# Mutations in an antibody Fv modelled against an adaptin-like domain

Target sequence: MEGGDLDPKVLSELKELATEVDVDFVRKAVRAIGRCAIKVETSTERCVSTLLELIQTKVNYVVQEAIVVIKDIFRKYPNRYESIISTLCENLDTLDEPEAR

Starting Fv: VH: EVQLVESGGGLVQPGGSLRLSCVASGFTFSDDDMNWVRQAPGKGLEWLSYIYRDGDVTYYADSVKGRFTISRDNAKNSMYLQMNSLRAEDTAVYYCVRDYAEYDSDNQVVPNHSWGQGTLVTVSS VL: DIVMTQSPLSLPVTPGEPASISCRSSQSHPLLQLLGRDWYLQKPGQSPQLLIYLVSNRASGVPDRFSGSGSGTDFTLKISRVEAEDVGVYYCMQDFMTATFGQGTRLEIK

The two are predicted to dock like this:
């Protein structure tokens, strides 16, 4: 699914890679999810949802990388920010203490 | 060594124009978002404008929207601020600010900023 | 537009005593807790330097007498024992879509 659509299997594979032990592979996988969201605007909501799932793993470097990537996505597509936050906001209650890491 | 060098400040009359430049070195300029921030003499920091790393997205503070234009030329490692219709209230030191991320010893992301030394703009009759 | 409000704006402190500076963001979004809420110090004649990032993390080289905390729209910088080298203007900052600074708190030795 090139050009206009994101293959759901590609996103699932990137999520699995982002749970690896090797920090460099994890960072590359999380960044790839971000590039998918930026390159394929229609995939932005699914990509942000996946990044929020990774944040809930509470693994500090995964959480921090996902946060940076989400920021890049919203800076690129500011018009999508409100709808995506509205859809996903209840999952963020578990993230109200980032300093607890 | 990371360096951000602003230039183009000076004395200008109200209603005049200036173009500020920021030349970057010591990092991959096209990887990072950039900002202009100013500080009037004896006053606080005021964010003015932001530009995305590819140059396609810009934001402006209400105080400068419509008068100032941010741009970048990634081939020249340079960012610019075109300032038109200058007012006395625009008198300030103008900083070029790099927005980037580092990693600490625990592999956590450190959001960070690099600041230039600033260039003074004085708007006075 | 986000407005960052600091209190107090002027903070005279006796050396060795604690200091506390508060900051409030005008917006309450779930992601604000995940994205940049930082503290900067601008010493006289210098550019601003990062003290605290992501609410509570000390930047490299920052003494442990500095600490940050907060939740929701409110966050606080504390200095457990003020030293003469801590003089300057402290800014809170939020970096979500763009950087927004508080008004600054001038810390002075009295």
């Amino acid at each position: 699914m090139e050009g206009g659509d994101l293959d759901p299997k590609v996103l699932s594979e990137l999520k699995e890679l982002a749970t690896e032990v090797d920090v460099d592979f994890v960072r590359k996988a999380v960044r790839a999810i971000g590039r998918c969201a930026i390159k394929v605007e229609t995939s932005t909501e699914r990509c942000v949802s996946t990044l929020l799932e990774l944040i809930q793993t509470k693994v500090n470097y995964v959480v921090q990388e996902a946060i940076v990537v989400i920021k890049d996505i919203f800076r690129k597509y500011p018009n999508r920010y409100e709808s995506i936050i509205s859809t996903l906001c209840e999952n963020l209650d578990t993230l109200d203490e980032p300093e607890a890491r | 060594e990371v360096q951000l060098v602003e230039s183009g400040g000076g004395l200008v009359q109200p209603g005049g124009s200036l173009r500020l430049s920021c030349v970057a070195s010591g990092f991959t300029f096209s990887d990072d978002d950039m900002n202009w921030v100013r500080q009037a003499p004896g006053k606080g920091l005021e964010w003015l404008s932001y530009i995305y790393r590819d140059g396609d997205v810009t934001y402006y503070a209400d105080s400068v929207k419509g008068r100032f234009t941010i741009s970048r030329d990634n081939a020249k490692n340079s960012m610019y601020l075109q300032m038109n219709s200058l007012r006395a209230e625009d008198t300030a030191v103008y900083y070029c600010v790099r927005d980037y991320a580092e990693y600490d010893s625990d592999n956590q992301v450190v959001p960070n900023h690099s600041w230039g030394q600033g260039t003074l703009v004085t708007v006075s009759s | 537009d986000i407005v960052m409000t600091q209190s107090p704006l002027s903070l005279p402190v006796t050396p060795g005593e604690p200091a506390s500076i508060s900051c409030r963001s005008s917006q309450s979004h779930p992601l604000l807790q995940l994205l940049g809420r930082d503290w900067y110090l601008q010493k006289p004649g210098q550019s601003p330097q990062l003290l605290i990032y992501l609410v509570s993390n000390r930047a490299s080289g920052v003494p442990d007498r500095f600490s940050g905390s907060g939740s929701g729209t409110d966050f606080t910088l504390k200095i457990s024992r003020v030293e003469a080298e801590d003089v300057g203007v402290y800014y809170c900052m939020q970096d979500f879509m763009t950087a927004t600074f508080g008004q600054g708190t001038r810390l002075e030795i009295k």

The target came from a bilaterian clathrin/coatomer adaptor adaptin-like N-terminal domain-containing protein. Its largely helical site offered basic K71, R75 and K76 to the antibody's aspartates, a mostly polar surface around R27, Q64 and E65 to CDR-H3, and hydrophobic I67, F74, Y81 and I85 to the light chain.

Antibody residues are marked heavy or light, unmarked residues belong to the target, and numbering is sequential along each chain. All structures and outcomes were computed rather than measured, and real binding may differ.

## Heavy Y50D, heavy Y103D and light F96M

Three aromatics were replaced: heavy Y50 lay against R75, heavy Y103 touched R27 and hydrogen-bonded to R31 and E65, and light F96 met F74 and Y81. The mutant was predicted to destabilize the complex severely. It could not be placed reliably, though lost ring surface and a new carboxylate near E65 were plausible causes.

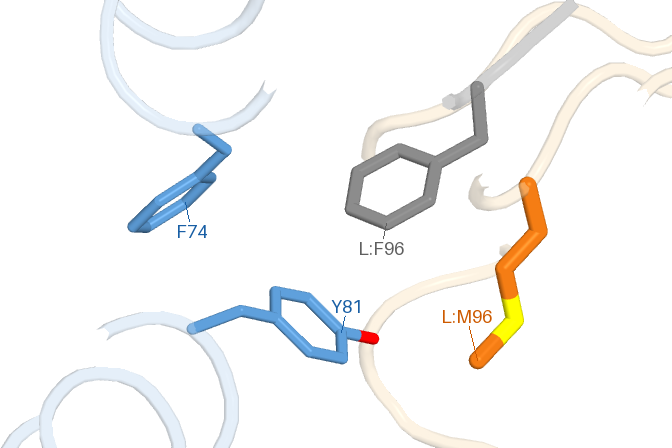
Light F96M is overlaid on the earlier pose near F74 and Y81, with the old side chain gray, the new one orange and target residues blue. Throughout, dashed lines are the polar contacts of just the one model drawn; the text goes by what most predictions agree on, which may be fewer bonds.

## Heavy Y50H and heavy Y59N

Heavy Y50 rested on R75, while heavy Y59 hydrogen-bonded to the R75 backbone and covered P78. Shrinking both gave a better predicted binder, which became the incumbent. Heavy H50 still touched R75, but heavy N59 only grazed R75 and P78, so the contacts did not explain the gain.

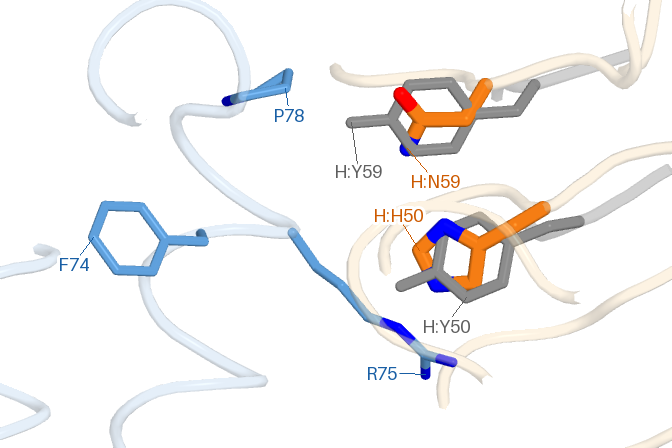
Heavy Y59N and Y50H are shown with F74, R75 and P78.

## Heavy H50Y, light L32Q and light L35V

Heavy H50 contacted R75, light L32 had no steady partner, and light L35 brushed I67. These mutations were expected to hurt. Heavy Y50 kept R75, light Q32 skimmed L95 and D96, and light V35 lost I67. Light L31 also left F74, suggesting poorer hydrophobic coverage despite a new contact between light L34 and I70.

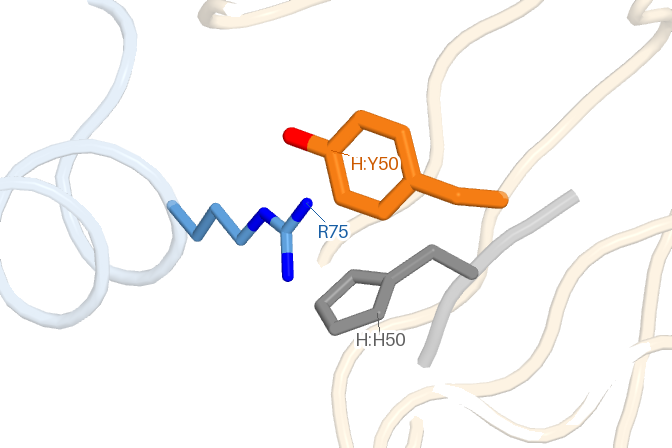
Heavy H50Y is shown beside R75.

## Light L35K and light L54F

Light L35 sat at the edge of I67, and light L54 lay against Q64. Replacing them was predicted to diminish binding. Neither new side chain engaged the target, and the pose shifted, breaking the salt bridges from heavy D54 and D56 to K76. Lysine may have been ill suited to a spot near hydrophobic I67 and basic K71.

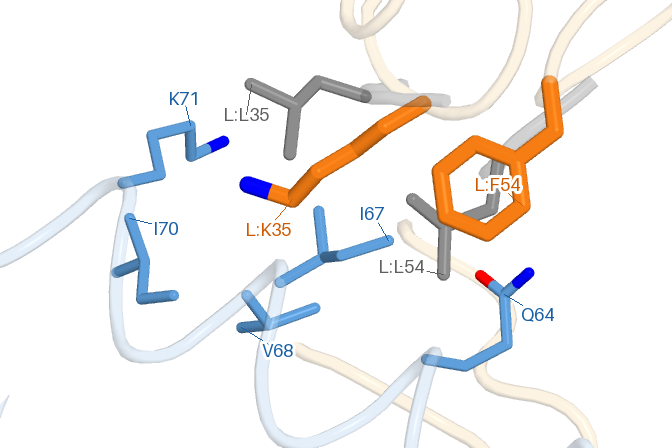
Light L35K and L54F are shown with Q64, I67, V68, I70 and K71.

## Heavy H50Y, light L34R and light D95V

Heavy H50 touched R75, light L34 grazed L52 and I67, and light D95 formed salt bridges with K71 and R75. The mutant was a far poorer predicted binder, with no dependable pose. Removing an acid and adding arginine near a basic surface probably spoiled the charge match.

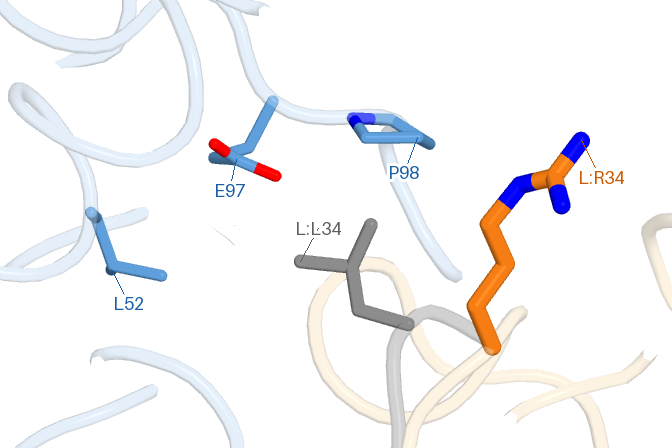
Light L34R is overlaid on the earlier pose near L52, E97 and P98.

## Heavy H50Y, heavy N59Y and heavy N107G

Heavy H50 met R75, heavy N59 brushed R75 and P78, and heavy N107 touched V23 and hydrogen-bonded to R27. The combination was expected to reduce affinity. In a shifted pose, the tyrosines contacted R75 and P78, while heavy G107 only skimmed R27 and E65. The lost hydrogen bonds may have mattered, but undoing the earlier gain could also account for the result.

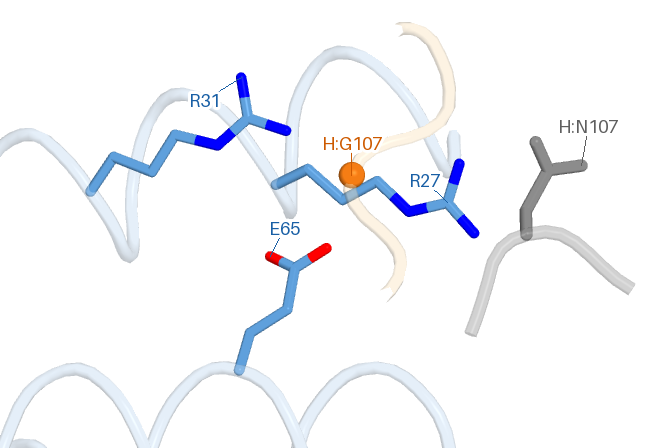
Heavy N107G is shown near R27, R31 and E65, with the old binder overlaid on the new pose.

## Heavy H50Y, heavy V57M and light L34I

Heavy H50 lay on R75 and heavy V57 on K76 and P78, while light L34 just reached L52 and I67. The mutations were predicted to diminish binding sharply. Heavy Y50 retained R75, heavy M57 kept only K76, and light I34 lost contact. The pose moved, with heavy D54 trading K76 for K39, possibly because methionine fitted less well than compact valine.

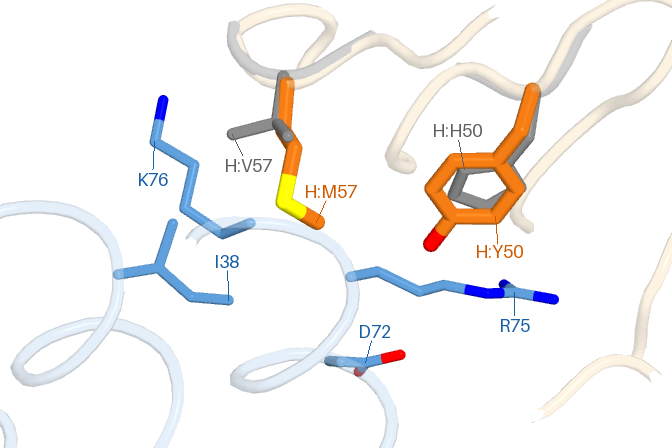
Heavy V57M and H50Y are shown near I38, D72, R75 and K76, with the old binder overlaid on the new pose.

## Heavy Y52F, heavy Q108Y and light N57T

Heavy Y52 leaned on K76, heavy Q108 hydrogen-bonded to N60 and Q64, and light N57 also bonded to Q64. This mutant was predicted to stabilize the complex and became the incumbent. Heavy F52 spanned I38, R75 and K76, heavy Y108 covered N60, Y61 and Q64, and light T57 made no steady contact. Broader aromatic packing apparently outweighed the lost hydrogen bonds.

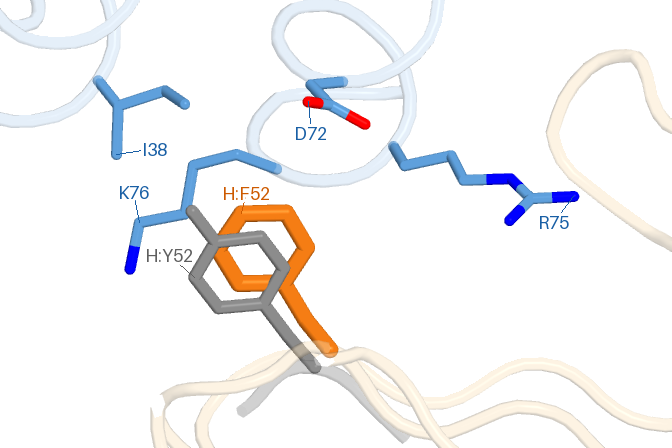
Heavy Y52F is shown with I38, D72, R75 and K76.

## Heavy D54E and heavy Y108F

Heavy D54 formed a salt bridge with K76, and heavy Y108 lay across N60, Y61 and Q64. Although conservative, the pair was expected to hurt greatly, and no reliable pose emerged. The acid's length, the tyrosine hydroxyl or both may have been important.

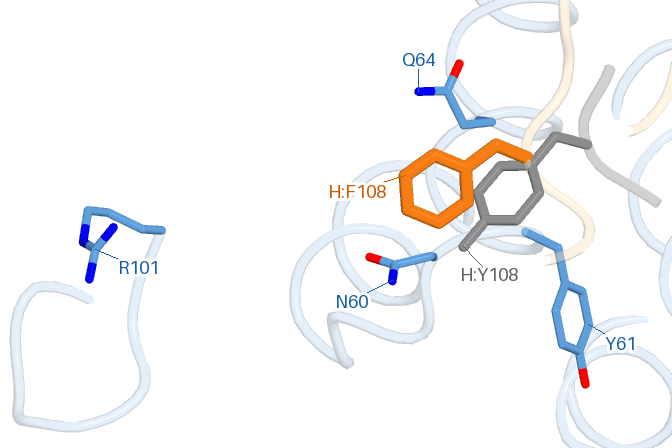
Heavy Y108F is shown with N60, Y61, Q64 and R101.

## Heavy R53H, heavy Y108D and light H29F

Heavy R53 paired with D72, heavy Y108 covered N60, Y61 and Q64, and light H29 grazed Y81. A poorer predicted binder resulted, in an altered pose. Light F29 settled against Y81, but heavy H53 lost D72 and heavy D108 kept only Q64. The added contact probably could not offset losing a salt bridge and a broad ring.

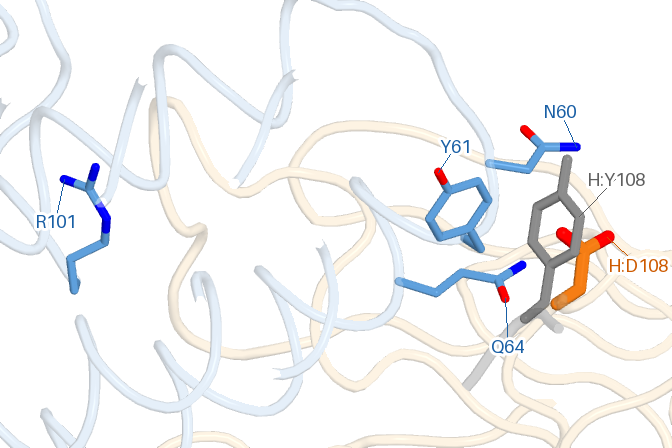
Heavy Y108D is shown with N60, Y61, Q64 and R101.

## Heavy Y103W, light D95R and light F96Y

Heavy Y103 touched R27 and hydrogen-bonded to R31 and E65, light D95 paired with K71, and light F96 rested on Y81. The mutant was expected to reduce affinity drastically, and its placement was uncertain. Charge reversal beside K71 and R75 was a likely cause, although either enlarged aromatic could have contributed.

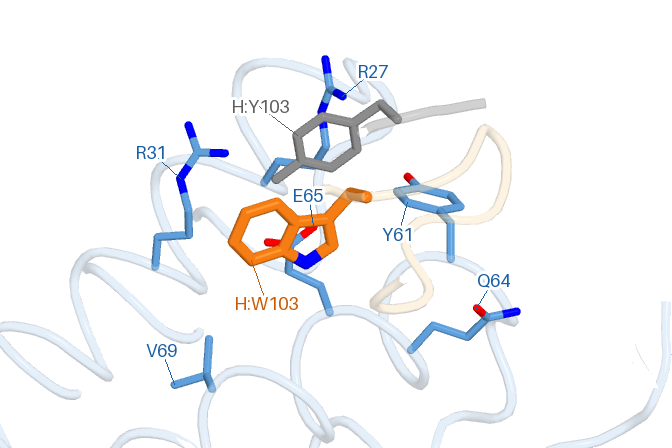
Heavy Y103W is overlaid on the earlier pose near R27, R31, Y61, Q64, E65 and V69.

## Heavy N59Y, heavy A101I and light T57N

Heavy N59, heavy A101 and light T57 all lacked steady target contacts. Their replacement was predicted to boost binding and was carried forward. Heavy Y59 regained P78 and its hydrogen bond to the R75 backbone, heavy I101 reached R31, and light N57 hydrogen-bonded to R101. CDR-L1 also gained hydrogen bonds to L95 and K71. Together, these additions seemed to outweigh the R75 contacts lost by heavy H50 and D99.

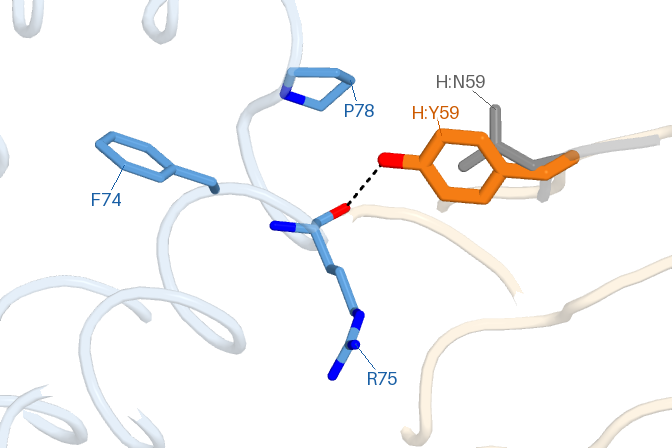
Heavy N59Y is shown with F74, R75 and P78.

## Light L31F and light L34M

Light L31 touched C89, and light L34 contacted I67 and K71. Predicted binding was essentially unchanged, so the incumbent stayed. Light F31 reached L52, I85 and L95, and light M34 met I67 and L95. The new packing may have been offset by losing light L32's backbone bond to L95 and light R37's salt bridge to E97.

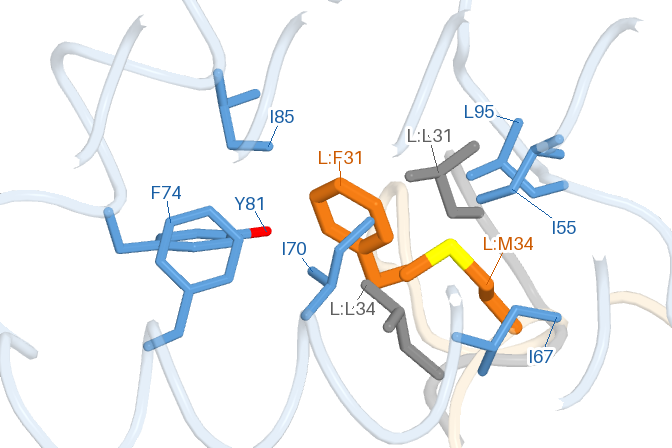
Light L31F and L34M are shown with I55, I67, I70, F74, Y81, I85 and L95.

## Heavy R53Q, heavy Y108H and light V55E

Heavy R53 paired with D72, heavy Y108 spanned N60, Y61, Q64 and R101, and light V55 brushed E97. The mutant was predicted to destabilize the complex strongly. In a displaced pose, heavy Q53 merely grazed R35, heavy H108 kept only Q64, and light E55 had no steady partner. The lost salt bridge, smaller ring and possible repulsion from E97 could each have contributed.

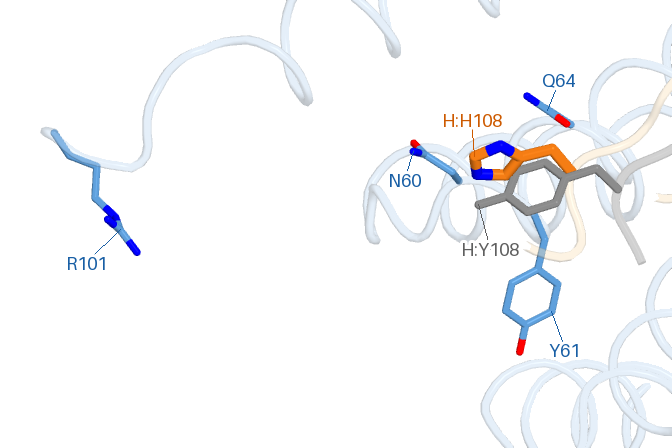
Heavy Y108H is shown with N60, Y61, Q64 and R101.

## Heavy Y103F and heavy Y108F

Heavy Y103 lay against R27 and hydrogen-bonded to E65, while heavy Y108 contacted N60, Y61, Q64 and R101. Removing both hydroxyls was expected to reduce affinity. The rings kept their other partners, but heavy F103 lost E65 and heavy F108 lost R101, suggesting that at least one hydroxyl helped on this polar surface.

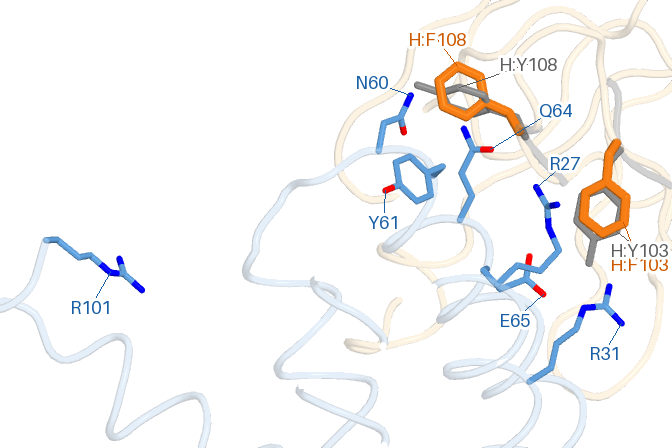
Heavy Y108F and Y103F are shown with R27, R31, N60, Y61, Q64, E65 and R101.

## The final design and the target's preferences

The best design carried heavy Y50H, Y52F, A101I and Q108Y, with heavy Y59 and light N57 restored. It was a far better predicted binder than the starting Fv, with a confidently modelled interface.

Final Fv: VH: EVQLVESGGGLVQPGGSLRLSCVASGFTFSDDDMNWVRQAPGKGLEWLSHIFRDGDVTYYADSVKGRFTISRDNAKNSMYLQMNSLRAEDTAVYYCVRDYIEYDSDNYVVPNHSWGQGTLVTVSS VL: DIVMTQSPLSLPVTPGEPASISCRSSQSHPLLQLLGRDWYLQKPGQSPQLLIYLVSNRASGVPDRFSGSGSGTDFTLKISRVEAEDVGVYYCMQDFMTATFGQGTRLEIK

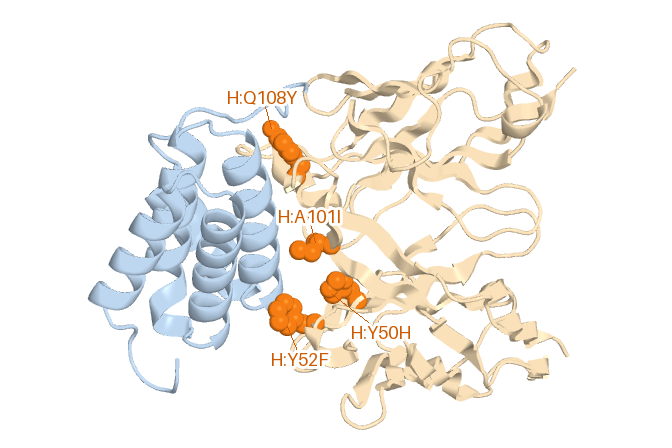
The final complex is shown with the target pale blue, the binder pale orange and side chains that differ from the start as orange spheres.

Because mutations came in groups, preferences at single positions remained inferences. The predictions favored complementary charges: aspartates at heavy 54 and 56 facing K76, aspartate at light 95 facing K71, and arginine at heavy 53 facing D72. Around R75, K76 and P78, they favored aromatic heavy F52 and Y59 with compact heavy V57, although the tyrosine was not indispensable. In CDR-H3, they favored tyrosines at heavy 103 and 108, which combine broad rings with polar tips, and heavy I101 against R31. Light 31 and 34 tolerated a different hydrophobic pair, while light F96 and M97 covered Y81, F74 and P78.

The predictions disfavored combinations that removed the light D95 or heavy R53 charge, lengthened heavy D54 or V57, placed basic residues at light 34 or 35, or replaced heavy Y103 or Y108, even with another aromatic.